Interviewer: The target is a DUF3343 domain-containing protein from Oceanirhabdus, possibly a single domain of it: MDKIYLITFKNTHDAIKGESIANKKNVKVRVMPTPTKITKSCGISLEMNHENMLILKEEIKKEKMNINNIYLIKNGEYISSEIDNI

The starting binder is a nanobody, numbered sequentially rather than by an antibody scheme: QVQLVESGGGLVRTGGSLRLSCAASGSISGMATVKWYRQAPGLQREWIATIIIPSYTNYASSVEGRFTGSRENEETVYLYLNNLEPEDTAVYYCEVELFPTRETYWGQGTQVTVSS

Folding the sequences together gives this model.
């Protein structure tokens, strides 16, 4: 079972910092345009698998990474996810 | 069904400038990520730039500060080449990845030649 997550950001500055943190932690993420189904407020998002999401979860909880929302991608849909339930 | 055409290459003197363009043909209306690569004779293809949105661009250290990528619209992306040196001589390619399909397309390349 390989769950895929999307992290969104309120602005591009936070997204760029998030990507930098992921790189520093050797976490493989895909930088992509934010899906229009979600919002147009920030243009980029980070996509990663479950293992990599768990690593970034620690950075998010420590407030080192400033995010907007987390989504589980399931059957082409984006399901809002609480960080504590990951 | 997307065809990419690079253009704007040519012969230029050291210190000169060029504007490359990457134009899509066919039905492209989705979100896209654009990357630029170059390949000098006898060398491996080298990544030089990524453009996702106007406020998110990244450059290889070899070109940072001299090259600037820009998206004019949903159909055309430019790469501005400034302060060109002979080592910038190469065939320049654009790559487009479309979302959500993640289909990837390449152009045929445009030659840039920088004379001393």
């Amino acid at each position: 079972m390989d769950k895929i997550y999307l992290i969104t950001f309120k602005n591009t500055h936070d997204a760029i910092k998030g990507e930098s943190i992921a790189n520093k932690k050797n976490v493989k993420v895909r930088v992509m345009p934010t899906p229009t189904k979600i919002t147009k407020s920030c243009g980029i998002s980070l996509e990663m698998n479950h293992e990599n999401m768990l690593i970034l979860k620690e950075e998010i909880k420590k407030e080192k990474m400033n995010i907007n929302n987390i989504y589980l991608i399931k059957n082409g849909e984006y399901i809002s996810s609480e960080i504590d339930n990951i | 069904q997307v065809q990419l055409v690079e253009s704007g290459g040519g012969l230029v003197r050291t210190g000169g400038s060029l504007r490359l363009s990457c134009a899509a043909s066919g039905s492209i209306s989705g979100m896209a990520t654009v990357k630029w690569y170059r390949q000098a004779p006898g060398l491996q293809r080298e990544w030089i730039a990524t453009i996702i949105i106007p406020s998110y661009t990244n450059y290889a250290s070899s070109v940072e500060g001299r090259f600037t990528g820009s998206r004019e619209n949903e159909e055309t992306v430019y790469l501005y080449l400034n302060n060109l040196e002979p080592e910038d001589t190469a065939v320049y390619y654009c790559e487009v990845e479309l979302f959500p399909t993640r289909e990837t397309y390449w152009g045929q390349g445009t030659q840039v030649t920088v004379s001393s």

How does it sit?

Designer: Every structure and outcome here is computed, not measured. The binder's CDR2 lays I52, I53 and Y56 across a patch that includes target I16, V31 and I44, while M31 in CDR1 and F99 in CDR3 meet target P33. Binder E97 and R102 form salt bridges with target R30 and E47, respectively.

Interviewer: Tell me if S to D at position 55 compromises predicted binding.

Designer: It doesn't; it strengthens it in the prediction, and this becomes the running best. This CDR2 residue gives up its hydrogen bond to target T12, and the binder shifts. Binder I52 and I53 lose packing, but T33 and K35 gain hydrogen bonds to the backbone of target V31 and V29, and framework W47 meets target N23. The new seating probably explains the gain.

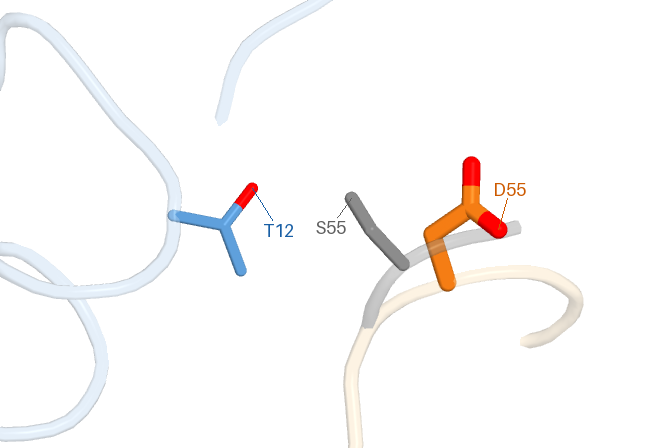
S to D at position 55 beside target T12, with the old side chain gray, the new orange and target residues blue. In every panel, a dashed line is a polar contact in that particular model; the description keeps to bonds found in a majority of the models.

Interviewer: Is D to N at position 55 an upgrade or a downgrade?

Designer: A predicted downgrade, so D55 stays. The variant cannot be placed reliably. Asparagine is similar in shape but neutral, so charge may matter, though aspartate's faint contact with target T12 doesn't show why.

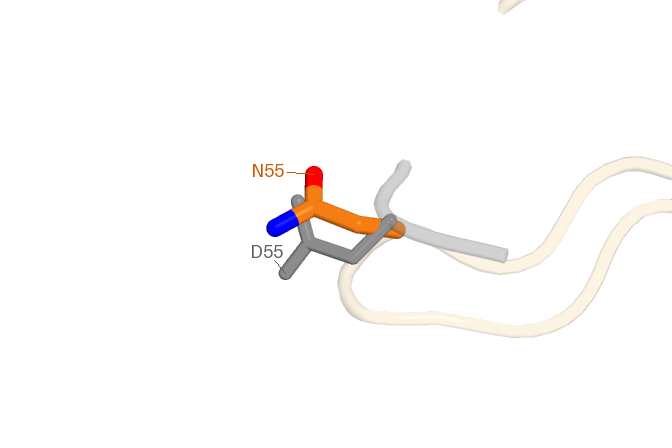
D to N at position 55, with no target residue near enough to draw.

Interviewer: Does A to S at position 32 improve predicted affinity?

Designer: No, predicted affinity drops. This CDR1 alanine has no lasting target contact, and serine only grazes target P33. The contacts leave the loss unexplained.

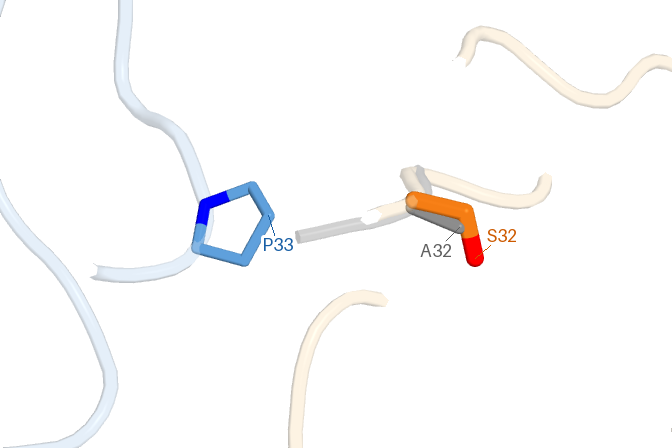
A to S at position 32 near target P33, with the old binder laid onto the new pose.

Interviewer: Choose one label for Y to F at position 56: beneficial, detrimental or neutral.

Designer: Detrimental, as modelled. The tyrosine nestles among target T12, A15, I16, V31 and I44, hydrogen bonding to target E19 and the backbone of A15. Phenylalanine lacks only the hydroxyl, yet its pose is uncertain, suggesting that those bonds help anchor the ring.

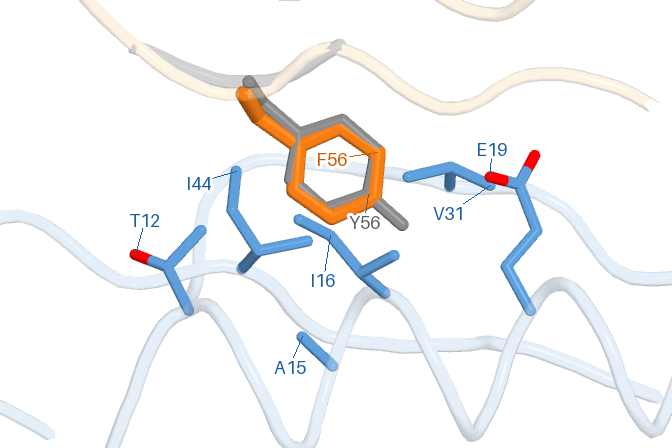
Y to F at position 56 among target A15, I16, E19 and V31.

Interviewer: Does Y to A at position 56 gain or lose predicted affinity?

Designer: It loses a great deal of predicted affinity. No dependable pose emerges, presumably because alanine removes the ring's packing as well as the hydroxyl.

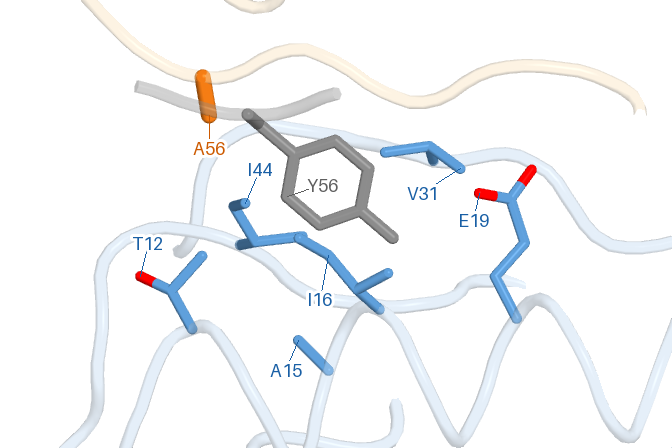
Y to A at position 56 among target I16, E19, V31 and I44.

Interviewer: Tell me if T to N at position 50 compromises predicted binding.

Designer: Yes, predicted binding suffers badly. This CDR2 threonine rests against target E19 and hydrogen bonds to it, whereas the variant has no trustworthy placement. Asparagine can also hydrogen bond, but its longer reach may not fit.

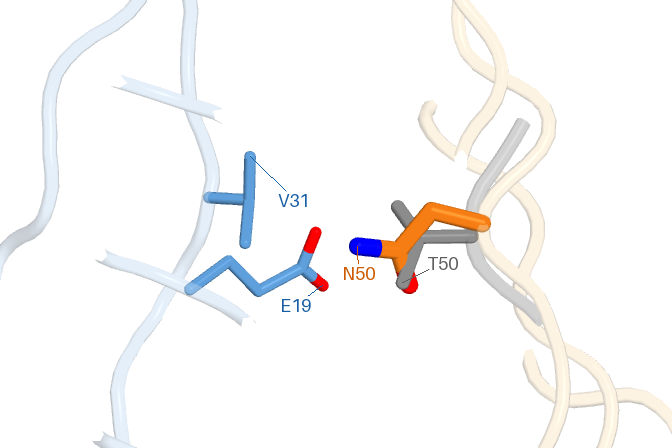
T to N at position 50 near target E19 and V31, with the variant laid onto the earlier pose.

Interviewer: Is E to N at position 97 an upgrade or a downgrade?

Designer: A predicted upgrade, and it is carried forward. In the shifted pose, this CDR3 glutamate only brushes target R30 and V31, and asparagine just brushes R30. However, binder F99 now leans on target R30 and the backbone of binder L98 hydrogen bonds to it, while binder M31 leaves target P33. The shorter side chain may let the loop settle closer.

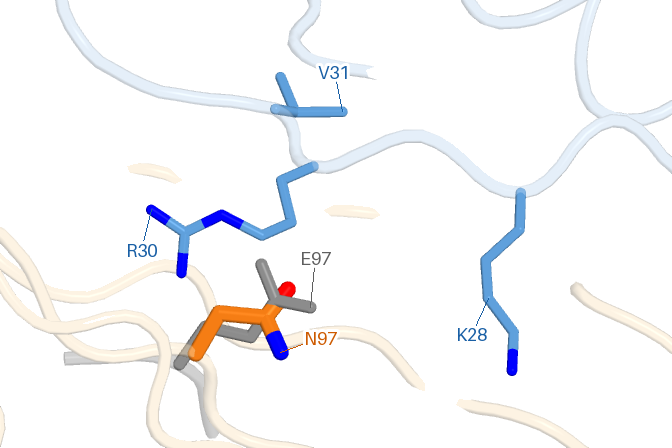
E to N at position 97 near target K28, R30 and V31.

Interviewer: Does Y to W at position 56 improve predicted affinity?

Designer: No, predicted affinity drops steeply. Tryptophan lies against only target I16 and E19, without tyrosine's hydrogen bonds, although binder M31 regains target P33. The larger ring probably fits the site poorly.

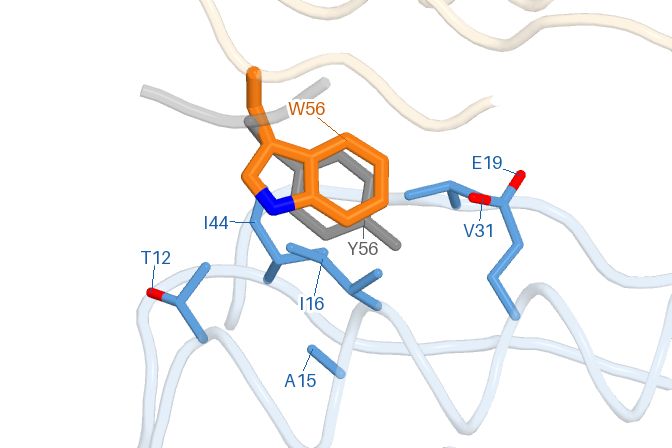
Y to W at position 56 among target A15, I16, E19 and V31.

Interviewer: Choose a label for T to N at position 50, now on the design carrying N97.

Designer: Strongly detrimental again, by prediction. Threonine's hold on target E19 gives way to an uncertain pose, so the CDR3 edit apparently cannot compensate.

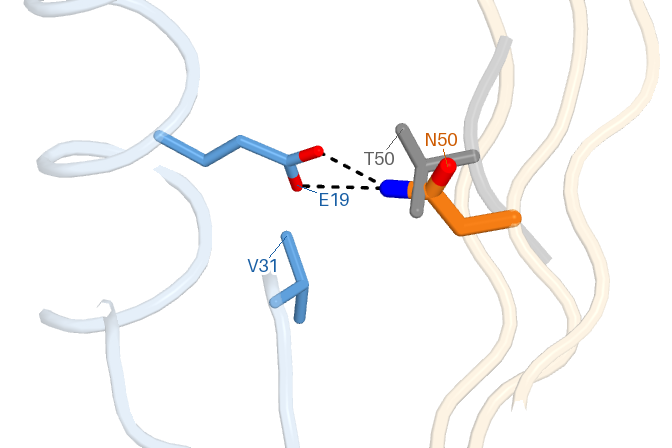
T to N at position 50 beside target E19 and V31.

Interviewer: Does Y to V at position 56 gain or lose predicted affinity?

Designer: It loses predicted affinity. Of tyrosine's partners, valine keeps only target I16, though binder T33 picks up packing against target V31. Valine is hydrophobic but seems too short to span the site, and it has no hydroxyl.

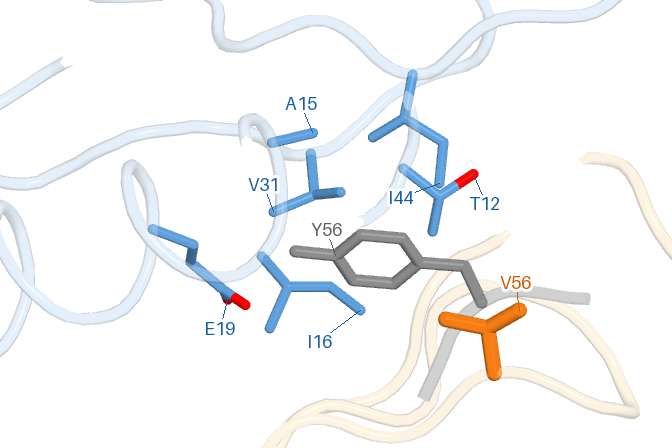
Y to V at position 56 among target I16, E19, V31 and I44.

Interviewer: Tell me if T to I at position 57 compromises predicted binding.

Designer: No, predicted binding is about the same, and the running best keeps T57. Either side chain merely skims target I16, so this CDR2 position seems to contribute little directly.

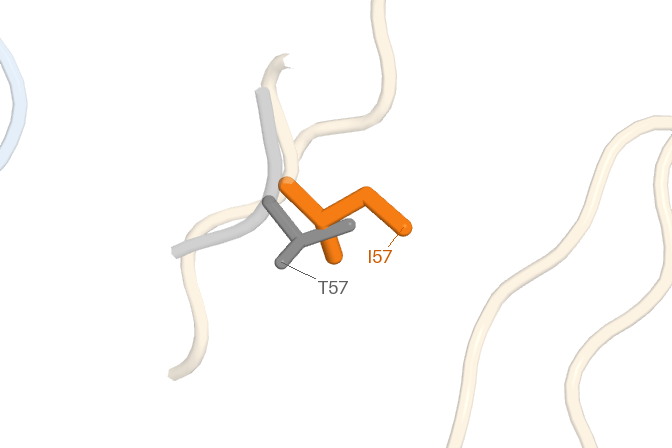
T to I at position 57, with no target residue near enough to draw.

Interviewer: Is N to W at position 58 an upgrade or a downgrade?

Designer: A large predicted downgrade. This CDR2 asparagine sits against target I16 and hydrogen bonds to its backbone and to target E19 and S20. With tryptophan, the placement is unreliable. A bulky ring likely cannot reproduce the small amide's bonds along the helix.

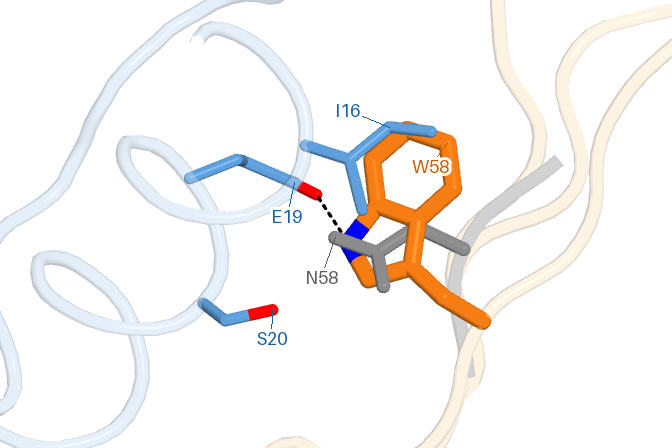
N to W at position 58 beside target I16, E19 and S20.

Interviewer: Does T to D at position 104 improve predicted affinity?

Designer: Yes, predicted affinity improves, and D104 joins the running best. Threonine has no steady partner, whereas aspartate forms a salt bridge from CDR3 to target R30. That charge pairing plausibly outweighs the lost bond between binder L98's backbone and the same arginine. Binder M31 also returns to target P33.

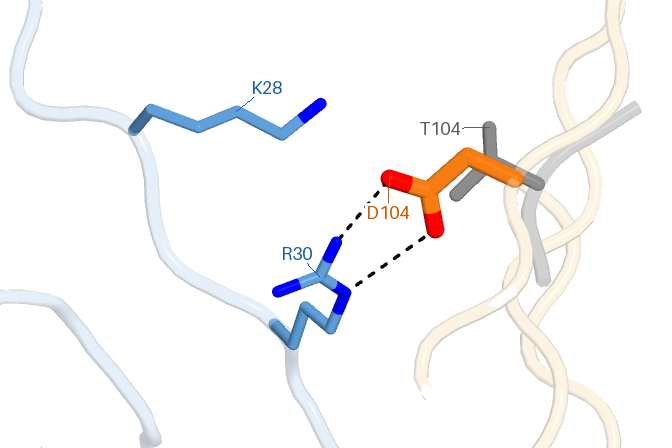
T to D at position 104 near target K28 and R30.

Interviewer: Choose one label for a round combining I to L at position 52, T to L at position 57 and L to I at position 98.

Designer: Beneficial in the prediction, and all three are kept. Binder I52 meets only target V31, while L52 also covers M32 and P33. Binder position 57 still skims target I16, and 98 has no steady contact before or after. Binder N97 gains packing on target R30 as binder F99 loses it, and binder M31 leaves target P33. Broader hydrophobic contact may help, but no edit can be credited alone.

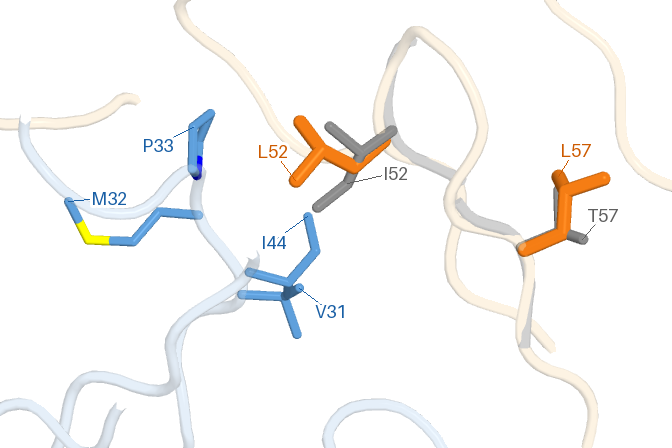
I to L at position 52 and T to L at position 57, with target V31, M32, P33 and I44.

Interviewer: Does Y to E at position 56 gain or lose predicted affinity?

Designer: It loses predicted affinity heavily. Glutamate retains only target T12, and binder T50 and L52 shed packing along the target strand. A negative charge probably suits neither this largely hydrophobic site nor nearby target E19.

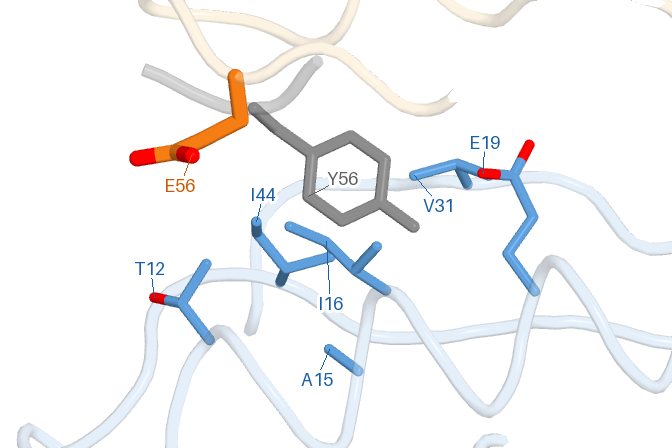
Y to E at position 56 among target T12, I16, E19 and V31.

Interviewer: Tell me if F to R at position 99 compromises predicted binding.

Designer: Yes, predicted binding weakens. Phenylalanine covers target M32 and P33. Arginine keeps the methionine and hydrogen bonds to target V31's backbone, but loses the proline, while binder R102 comes off target I4. The new bond seems a poor trade for that nonpolar contact.

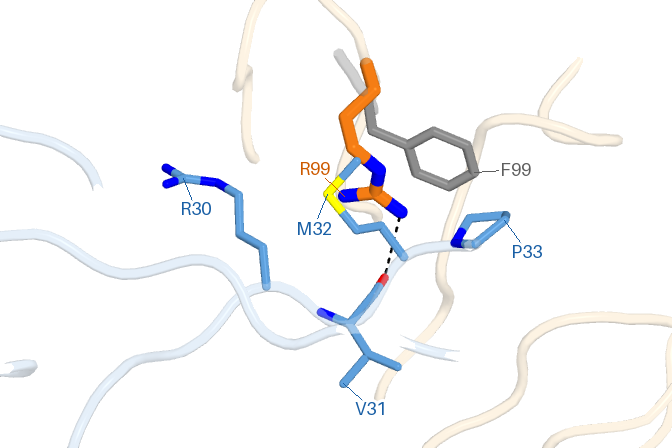
F to R at position 99 beside target R30, V31, M32 and P33.

Interviewer: Take L to P at position 52, L to I at position 57 and R to S at position 102 together. Upgrade or downgrade?

Designer: A large predicted downgrade. Binder positions 52 and 57 lose their target contact. Binder R102 lies against target I4, R30 and E47, with a salt bridge to E47, whereas serine hardly reaches R30. The pose moves, costing binder Y56 its bond to target A15 and binder N58 its packing on target I16. This round cannot apportion the loss among the edits.

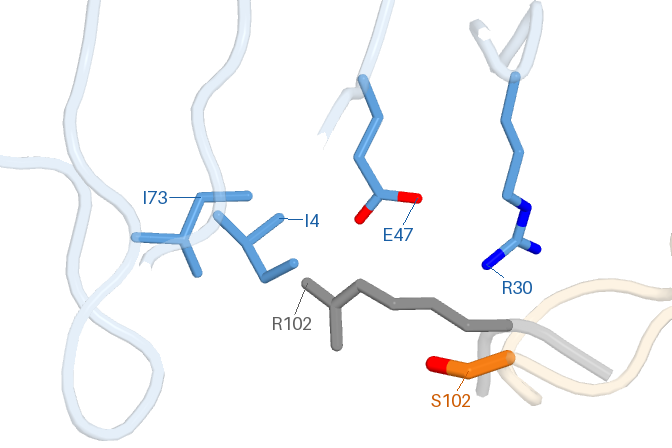
R to S at position 102 near target I4, R30, E47 and I73.

Interviewer: Does R to N at position 102, alone, improve predicted affinity?

Designer: No, predicted affinity drops. Asparagine still touches target R30 but loses the backbone hydrogen bond to it and the contacts with target I4 and E47. Binder D104 also loses the salt bridges it now makes to target K28 and R30. Arginine's reach and charge appear worth having, even beside the positive target R30.

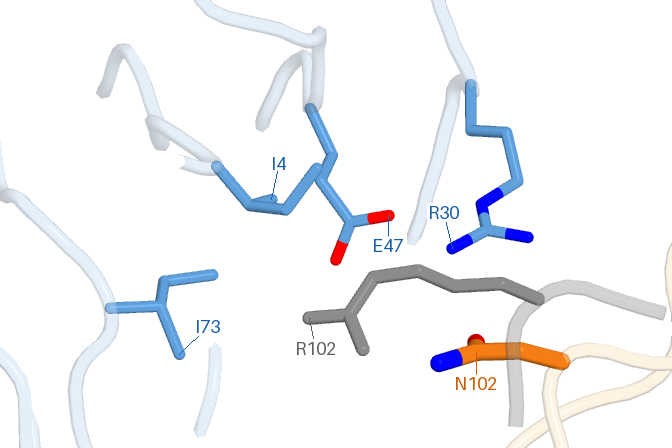
R to N at position 102 near target I4, R30, E47 and I73.

Interviewer: Which design is best overall?

Designer: The one carrying L52, D55, L57, N97, I98 and D104. It is predicted to bind far better than the start, with a confidently modelled interface: QVQLVESGGGLVRTGGSLRLSCAASGSISGMATVKWYRQAPGLQREWIATILIPDYLNYASSVEGRFTGSRENEETVYLYLNNLEPEDTAVYYCEVNIFPTREDYWGQGTQVTVSS

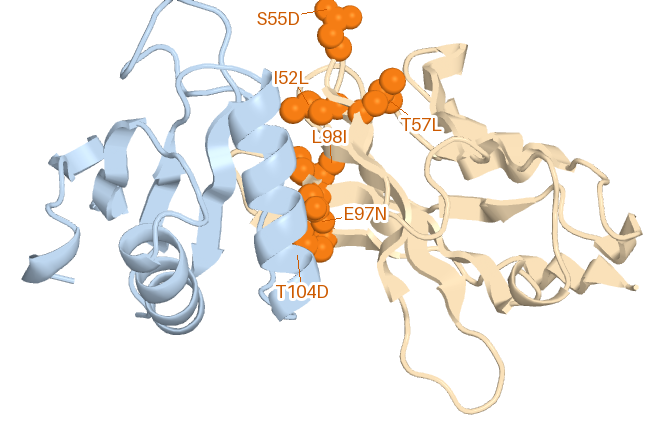
The final complex, with the target pale blue, the binder pale orange and side chains that differ from the start as orange spheres.

Interviewer: What does this target want from a binder?

Designer: The predictions favor a hydrogen bond network around target E19, supplied by binder T50, Y56 and N58, with the tyrosine ring spanning helix and strands. Along target V31 to P33, they favor hydrophobic side chains such as binder L52 and F99, while binder T33 and K35 bond to the target backbone and W47 rests on target N23.

They also favor matched charges: binder E95 and D104 against target K28, D104 against target R30, and binder R102 against target E47. Aspartate at binder position 55 and asparagine at 97 seem to help largely indirectly. The predictions argue against replacing the binder's tyrosine at 56, even with another aromatic, and against serine at 32, asparagine at 50 or 55, a bulky ring at 58, arginine at 99 or a short neutral side chain at 102.